User: Two sequences to start from.
Target, a Kazal-like domain-containing protein from a Marinimicrobia bacterium: MKRLCLISILLFVFACDDEDKKNCIDESKISDEQCIEIYDPVCGCDEKTYSNYCFAEKAGVTEWTKGKCN
Starting binder, a nanobody: QVQLQESGGGLVQPGGSLRLSCTASESRFYIAAMGWYRQISGKERELVARIITYGGETDYSDSVKGRFTITRDNTKNTVYLQMNSLKRGDTAVYYCNAEVSRGGYLVDIWGQGTQVTVSS

The two are predicted to dock like this:
């Protein structure tokens, strides 16, 4: 996993923290809700494919895009 | 762990037909989708056909629509790909795929691949 920005790249960036998966997951949103198994995959900001948005939300994922991760 | 048993494939003349089958081993995990991908020599693996467990919808690549049909035998956890009107461009290794839901994550499980060759 990449945690640090390269200094040479930072001529355009004043903050150097690599975006990591901790900012993706909001632990207060993790739940035990049951999700219907509708097939509508999403790629979470944590780089994991979820069966649908309900499973992503239930895992605490805060952002996702439609479709499977690559 | 889900395991996939593939069968079918082989050599066929253009215009011919083949039927592939793939059986998923019994599993405590929900299999959300099954289907086939293919890898044409020199290209990336591409979707051929997929059948969705919930609702039974099918999805085909444009290159095979009207020629290939995917079906599922719910009693055997088996999917079939009927491949009609085969063209030389269909020559590829065909991989069975199962998309398995583990705690809501989809994990791809792959078969070993089956060679299909369309040549006279």
């Amino acid at each position: 996993m990449k945690r640090l920005c390269l200094i040479s790249i930072l001529l355009f960036v004043f903050a150097c923290d690599d975006e990591d998966k901790k900012n993706c997951i909001d632990e207060s949103k993790i739940s035990d809700e049951q999700c219907i198994e509708i097939y509508d995959p999403v790629c979470g900001c944590d780089e994991k494919t979820y069966s649908n948005y309900c499973f992503a939300e239930k895992a605490g994922v805060t952002e996702w895009t439609k479709g499977k991760c690559n | 762990q889900v395991q996939l048993q593939e069968s079918g494939g082989g050599l066929v003349q253009p215009g011919g037909s083949l039927r592939l089958s793939c059986t998923a081993s019994e599993s405590r995990f929900y299999i959300a989708a099954m289907g086939w991908y293919r890898q044409i020599s020199g290209k990336e693996r591409e979707l051929v056909a997929r059948i969705i467990t919930y609702g039974g919808e099918t999805d085909y690549s444009d290159s095979v629509k009207g020629r290939f049909t995917i079906t599922r035998d719910n009693t055997k956890n088996t999917v079939y790909l009927q491949m009609n009107s085969l063209k030389r461009g269909d020559t590829a290794v065909y991989y069975c795929n199962a998309e398995v839901s583990r705690g809501g994550y989809l994990v791809d499980i792959w078969g070993q691949g089956t060679q299909v060759t369309v040549s006279s």
Where does the nanobody sit on the target?

Model: In the model, it covers a patch made of the loop around target I36, E37, I38, Y39 and P41, the strand K48, T49 and Y50, and S51 and K68 nearby. Numbering runs sequentially along each chain. From the binder's CDR1, Y30 rests against target E37 and A33 against Y39. From CDR2, I52 touches Y39, and Y54 covers I36, E37 and I38. CDR3 supplies the rest: E99 hydrogen-bonds to Y39 and forms a salt bridge with K68, as does D108; G104 pairs backbone to backbone with S51; Y105 lies on K48 and Y50; and L106 reaches Y39, P41, T49 and S51, with a backbone hydrogen bond to T49. Every effect discussed here is judged by how a structure prediction model scores the interface, so structures and outcomes alike are computed, not measured.

User: Take the swap E99L in CDR3. What happens?

Model: The modelled interaction gets much weaker, so the starting design remains the running best. E99 had a hydrogen bond and side-chain contact with target Y39, plus a salt bridge with K68. With L99, the model no longer settles on a pose that can be trusted, so there are no new contacts to read. A likely reason is that leucine has no charge to offer K68 and cannot hydrogen-bond through its side chain.

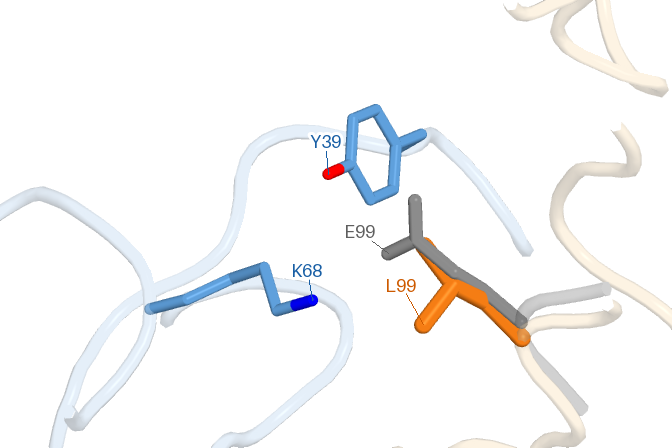
E99L in close-up, with the old side chain in gray, the new one in orange and target residues Y39 and K68 in blue. Dashes in these pictures mark polar contacts in a single prediction; the discussion ignores those that don't recur across predictions.

User: And A33V, in CDR1?

Model: This variant comes out far ahead in the prediction and becomes the running best, so V33 is carried forward. A33 already touched target Y39, and V33 touches the same residue. The contact partner is unchanged; valine is simply larger and more greasy than alanine, which probably lets it cover more of the tyrosine.

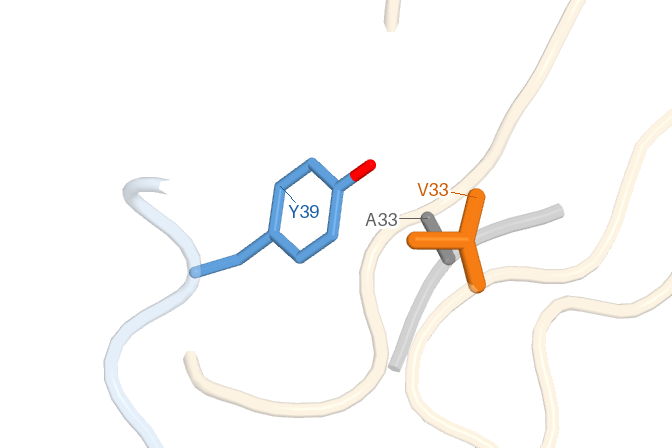
A33V in close-up, beside target residue Y39.

User: With V33 in place, what about two CDR2 swaps together, I52N/Y54V?

Model: The pair underperforms in silico by a wide margin, and the running best stands. Before the change, I52 lay on target Y39 while Y54 covered I36, E37 and I38. Afterwards the model offers no reliable placement for either residue. Asparagine is polar where isoleucine was greasy, and valine is much smaller than tyrosine, so both swaps plausibly cost contact. The variant cannot say which matters more.

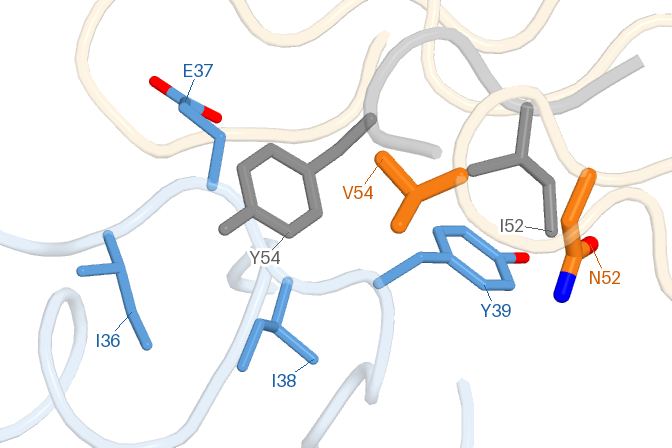
I52N/Y54V in close-up, with target residues I36, E37, I38 and Y39.

User: G56D is also in CDR2. How does it do?

Model: It is predicted to be harmful, though less severely than the CDR2 pair, and it is not kept. G56 has no steady contact with the target, and neither does D56. The contacts therefore don't explain the drop.

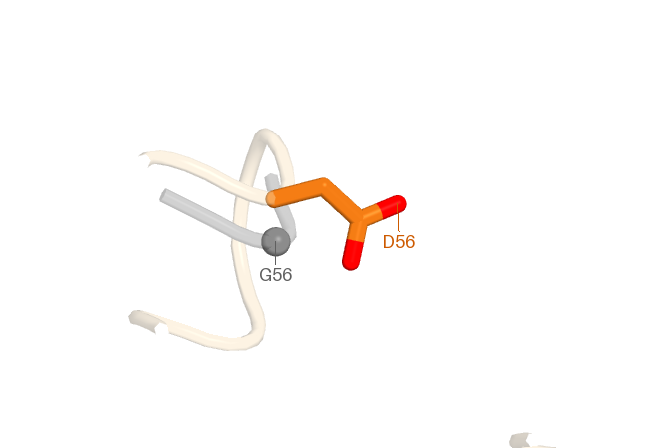
G56D in close-up, with no target residue near enough to be drawn.

User: Y54 sits over E37, which is negative. What does a positive side chain do there, as in Y54K?

Model: The predicted interaction weakens greatly, and Y54 stays. The tyrosine spans target I36, E37 and I38; K54 keeps only a marginal touch on E37. Opposite charges should attract, but here that doesn't seem to make up for losing the broad aromatic surface against the two isoleucines.

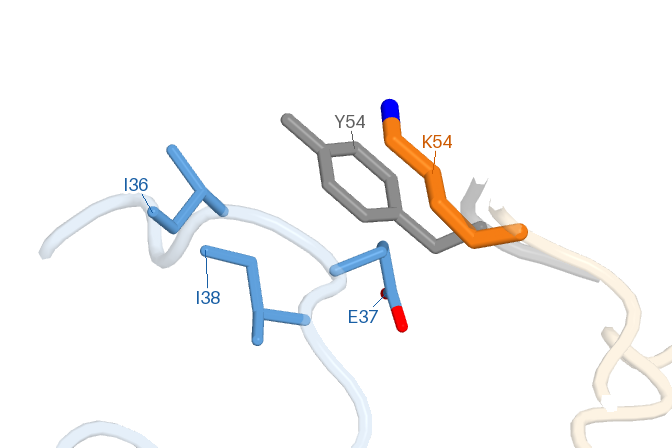
Y54K in close-up, with target residues I36, E37 and I38.

User: Next, a swap in CDR1 and one in CDR3: Y30N/L106S.

Model: Far behind the running best in the prediction, so neither swap is carried forward. Y30 had been resting on target E37. L106, in the current model, touches Y39, Y50 and S51 and shares a backbone hydrogen bond with T49. With both changed, the model finds no pose it is sure of. Each swap puts a small polar side chain where a larger one made contact, which may be the trouble, but the two effects can't be separated here.

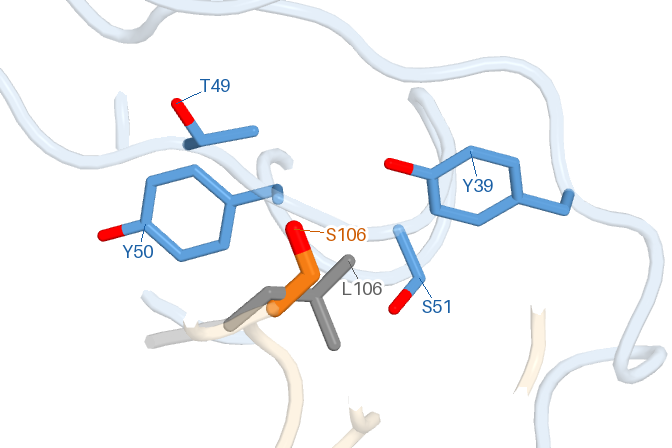
The L106S swap in close-up, with target residues Y39, T49, Y50 and S51.

User: What does Y30Q/V33R do, both in CDR1?

Model: It is predicted to be very harmful, and V33 and Y30 remain. The interface is still readable this time. Q30 keeps its contact with target E37, and R33 stays on Y39 and even gains a hydrogen bond to it. However, R33 also comes close to K68, another positive charge, and that repulsion is a plausible cost. Elsewhere, Y54 loses I36, E99 loses its side-chain packing against K68, and L106 loses Y50. With two swaps made at once, the blame can't be assigned firmly.

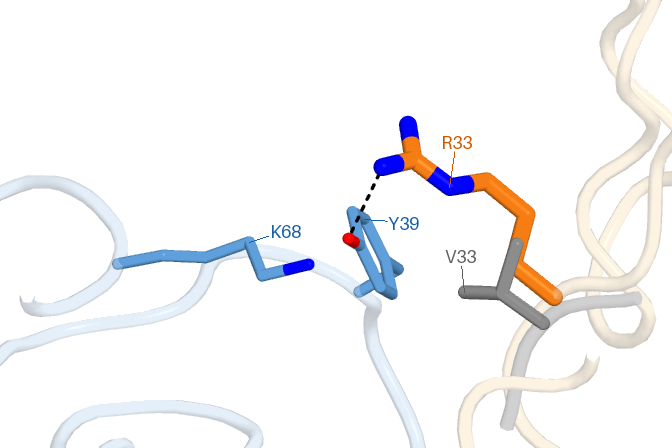
The V33R swap in close-up, with target residues Y39 and K68.

User: L106 on its own, then: L106A?

Model: The modelled interaction becomes much weaker, and L106 is retained. This leucine touched target Y39, Y50 and S51, alongside its backbone bond to T49. With A106, no dependable pose emerges. Alanine is still nonpolar but much smaller, so lost bulk is the likely problem.

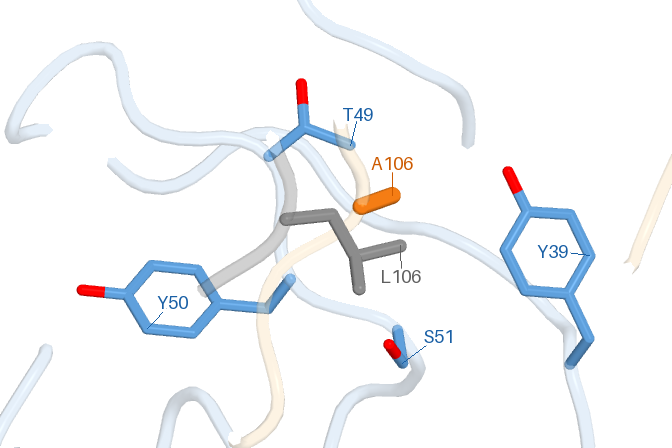
L106A in close-up, with target residues Y39, T49, Y50 and S51.

User: And going the other way in size, L106F?

Model: That also falls far short of the running best in silico. The same leucine contacts are at stake, and again the model reaches no pose worth trusting. Phenylalanine is nonpolar but bulkier and aromatic, so this spot seems to suit leucine's size and shape, not just any greasy side chain.

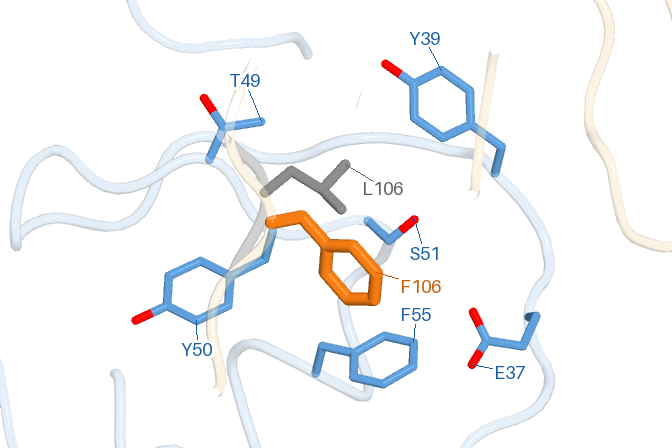
L106F in close-up, with target residues E37, Y39, T49, Y50, S51 and F55.

User: Now Y30L/Y54N, one swap in CDR1 and one in CDR2.

Model: This variant comes out behind in the prediction, by a clear but not extreme margin, and is dropped. L30 still rests on target E37, as Y30 did. N54, by contrast, has no steady contact where Y54 had covered I36, E37 and I38. New hydrogen bonds appear elsewhere, from binder R50 to Y39 and from binder S101 to E37 and S51, yet they don't rescue the result. The lost tyrosine surface at 54 is a reasonable suspect, though the swap at 30 may contribute.

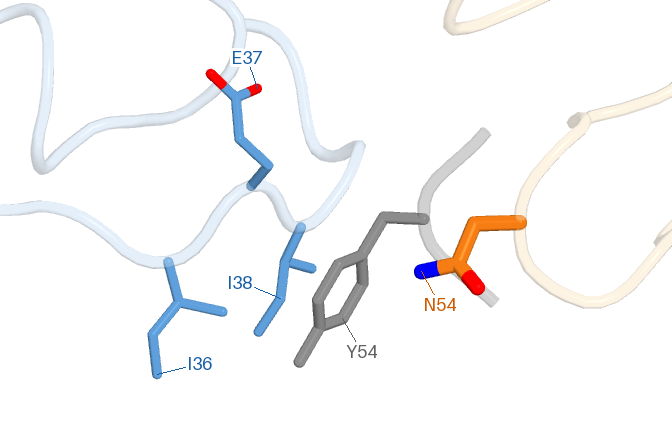
The Y54N swap in close-up, with target residues I36, E37 and I38.

User: How about V33A/Y54D?

Model: A large predicted loss, so V33 and Y54 both stay. A33 still touches target Y39, but D54 only grazes E37 and no longer covers I36 or I38. Aspartate is small and shares E37's negative charge, which likely makes it a poor stand-in for tyrosine. S101 gains hydrogen bonds to E37 and S51, while R50 now lies near the like-charged K68 and L106 loses Y50. Returning position 33 to alanine may also cost something.

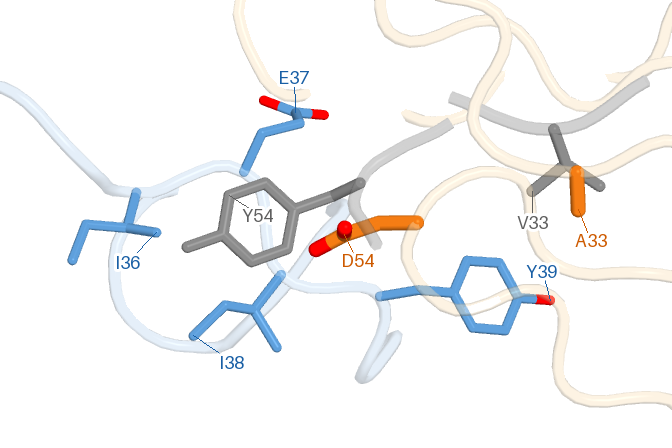
V33A/Y54D in close-up, with target residues I36, E37, I38 and Y39.

User: Two more swaps in and beside CDR1: F29S/M34I.

Model: The pair outperforms the running best in silico and replaces it, so S29 and I34 are carried forward. Neither position has steady contact with the target before or after. The one recorded change is a loss, L106 giving up Y50, so the contacts don't account for the gain.

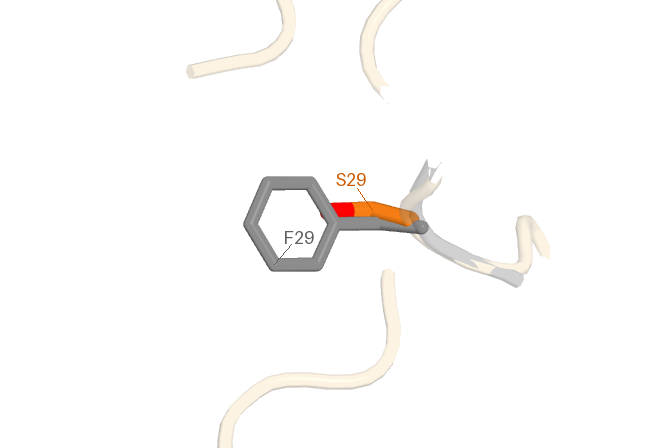
The F29S swap in close-up, with no target residue near enough to be drawn.

User: Does I34M, which puts the original methionine back beside S29, change anything?

Model: It is predicted to be harmless: about level with the running best, which keeps I34. Neither side chain has steady contact with the target. Since S29 holds its level with either residue at 34, the previous gain appears to rest mainly on F29S, for reasons the contacts don't show.

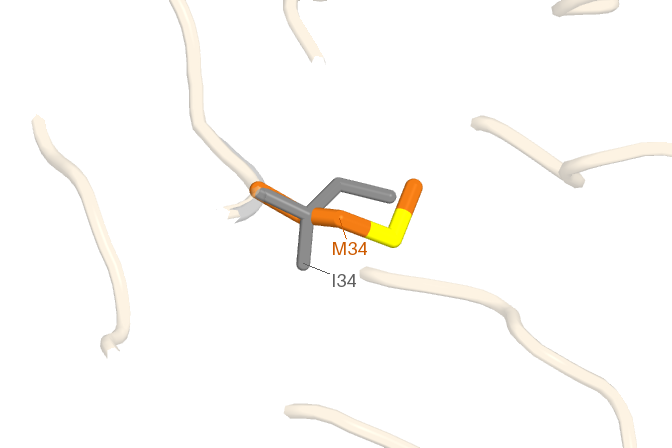
I34M in close-up, with no target residue near enough to be drawn.

User: Back to CDR2. What does Y54T do?

Model: The predicted interaction is far weaker, and Y54 is kept. T54's side chain makes a hydrogen bond to the backbone of target E37, and L106 picks up contact with T49. Still, the tyrosine's spread over I36, E37 and I38 is gone. One hydrogen bond from a small side chain seems a poor trade for that surface.

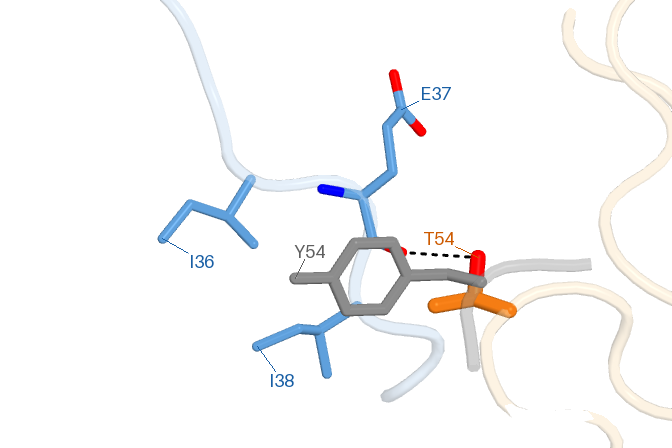
Y54T in close-up, with target residues I36, E37 and I38.

User: Y105N, in CDR3?

Model: Much worse in the prediction, so Y105 holds its place. Y105 lies against target K48 and Y50, whereas N105 keeps K48 and loses Y50. G104 regains its backbone bond with S51, and L106 adds contacts with T49 and Y50, but these gains don't offset the swap. Asparagine is smaller and more polar, which probably suits the face of Y50 poorly.

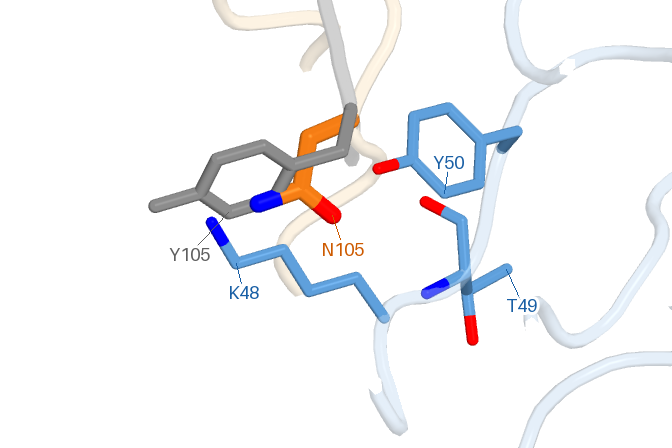
Y105N in close-up, with target residues K48, T49 and Y50.

User: And E99Q, which keeps roughly the same size but drops the charge?

Model: It is predicted to be severely harmful, and E99 stays. The glutamate hydrogen-bonds to target Y39, lies against Y39 and K68, and forms a salt bridge with K68. With Q99 the model has no pose it can stand behind. Glutamine can still hydrogen-bond, so the missing negative charge opposite K68 is the likeliest cause.

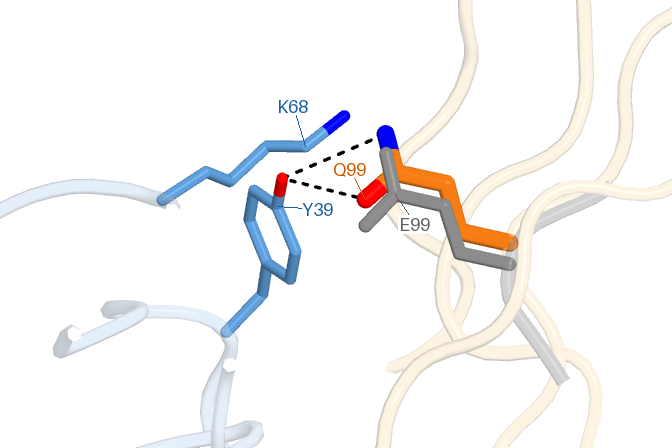
E99Q in close-up, with target residues Y39 and K68.

User: What about I31F/Y105I, in CDR1 and CDR3?

Model: The modelled interaction gets stronger, and this variant becomes the running best. F31, like I31, has no steady contact with the target. I105 keeps both of Y105's partners, K48 and Y50, as a greasy side chain plausibly can. G104 bonds backbone to backbone with S51 and L106 touches T49, but both features also appeared with Y105N, so they can't explain the gain alone. How the credit divides between the two swaps is unknown.

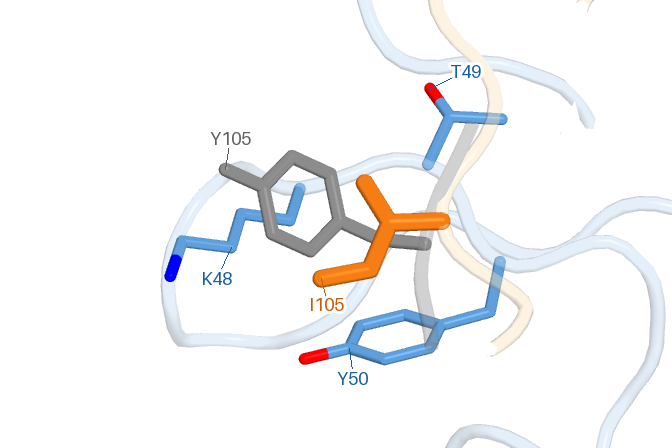
The Y105I swap in close-up, with target residues K48, T49 and Y50.

User: Which design finishes on top, and what is its sequence?

Model: That last variant is the overall best, predicted to be far stronger than the starting design. It carries F29S, I31F, A33V, M34I and Y105I.
Final design: QVQLQESGGGLVQPGGSLRLSCTASESRSYFAVIGWYRQISGKERELVARIITYGGETDYSDSVKGRFTITRDNTKNTVYLQMNSLKRGDTAVYYCNAEVSRGGILVDIWGQGTQVTVSS

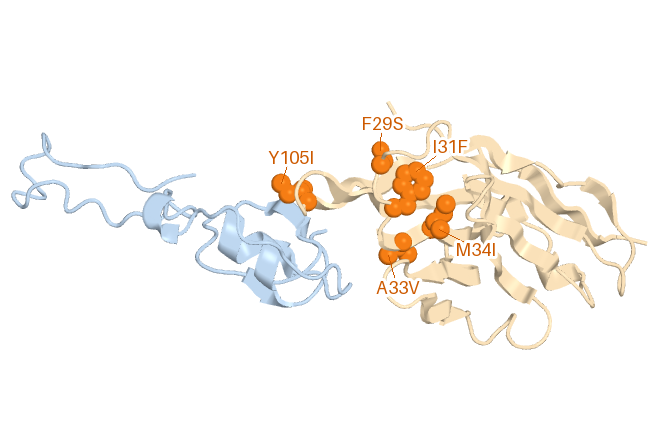
The whole final complex, with the target in pale blue, the binder in pale orange and the side chains that differ from the start as orange spheres.

User: So what does this target want from a binder?

Model: The predictions favor a negative charge facing K68, greasy or aromatic cover over the isoleucines and tyrosines, and close attention to side-chain size. At 99, glutamate is the one to keep: neither leucine nor neutral glutamine replaces it. D108 also pairs with K68, but it was never varied.

At 54, tyrosine's broad surface over I36, E37 and I38 looks central. Lysine and threonine fail there alone, and valine, asparagine and aspartate fail in company with other swaps. At 106, leucine fits best; alanine and phenylalanine each fail alone, and serine fails alongside Y30N.

At 33, valine beats alanine against Y39, while arginine, tested only with Y30Q, risks crowding K68. At 105, the side chain should reach both K48 and Y50: tyrosine and isoleucine do, asparagine doesn't. Isoleucine's advantage is uncertain, since it arrived with I31F. The roles of Y30 and I52 are less clear, as each changed only alongside another residue.

What to avoid, then, is small or polar side chains at 54 and 106, loss of the charge at 99, and aspartate at 56. Positions away from the contacts deserve attention too: F29S appears to help and G56D hurts, though neither residue steadily touches the target. Whether any of these designs truly binds remains unknown.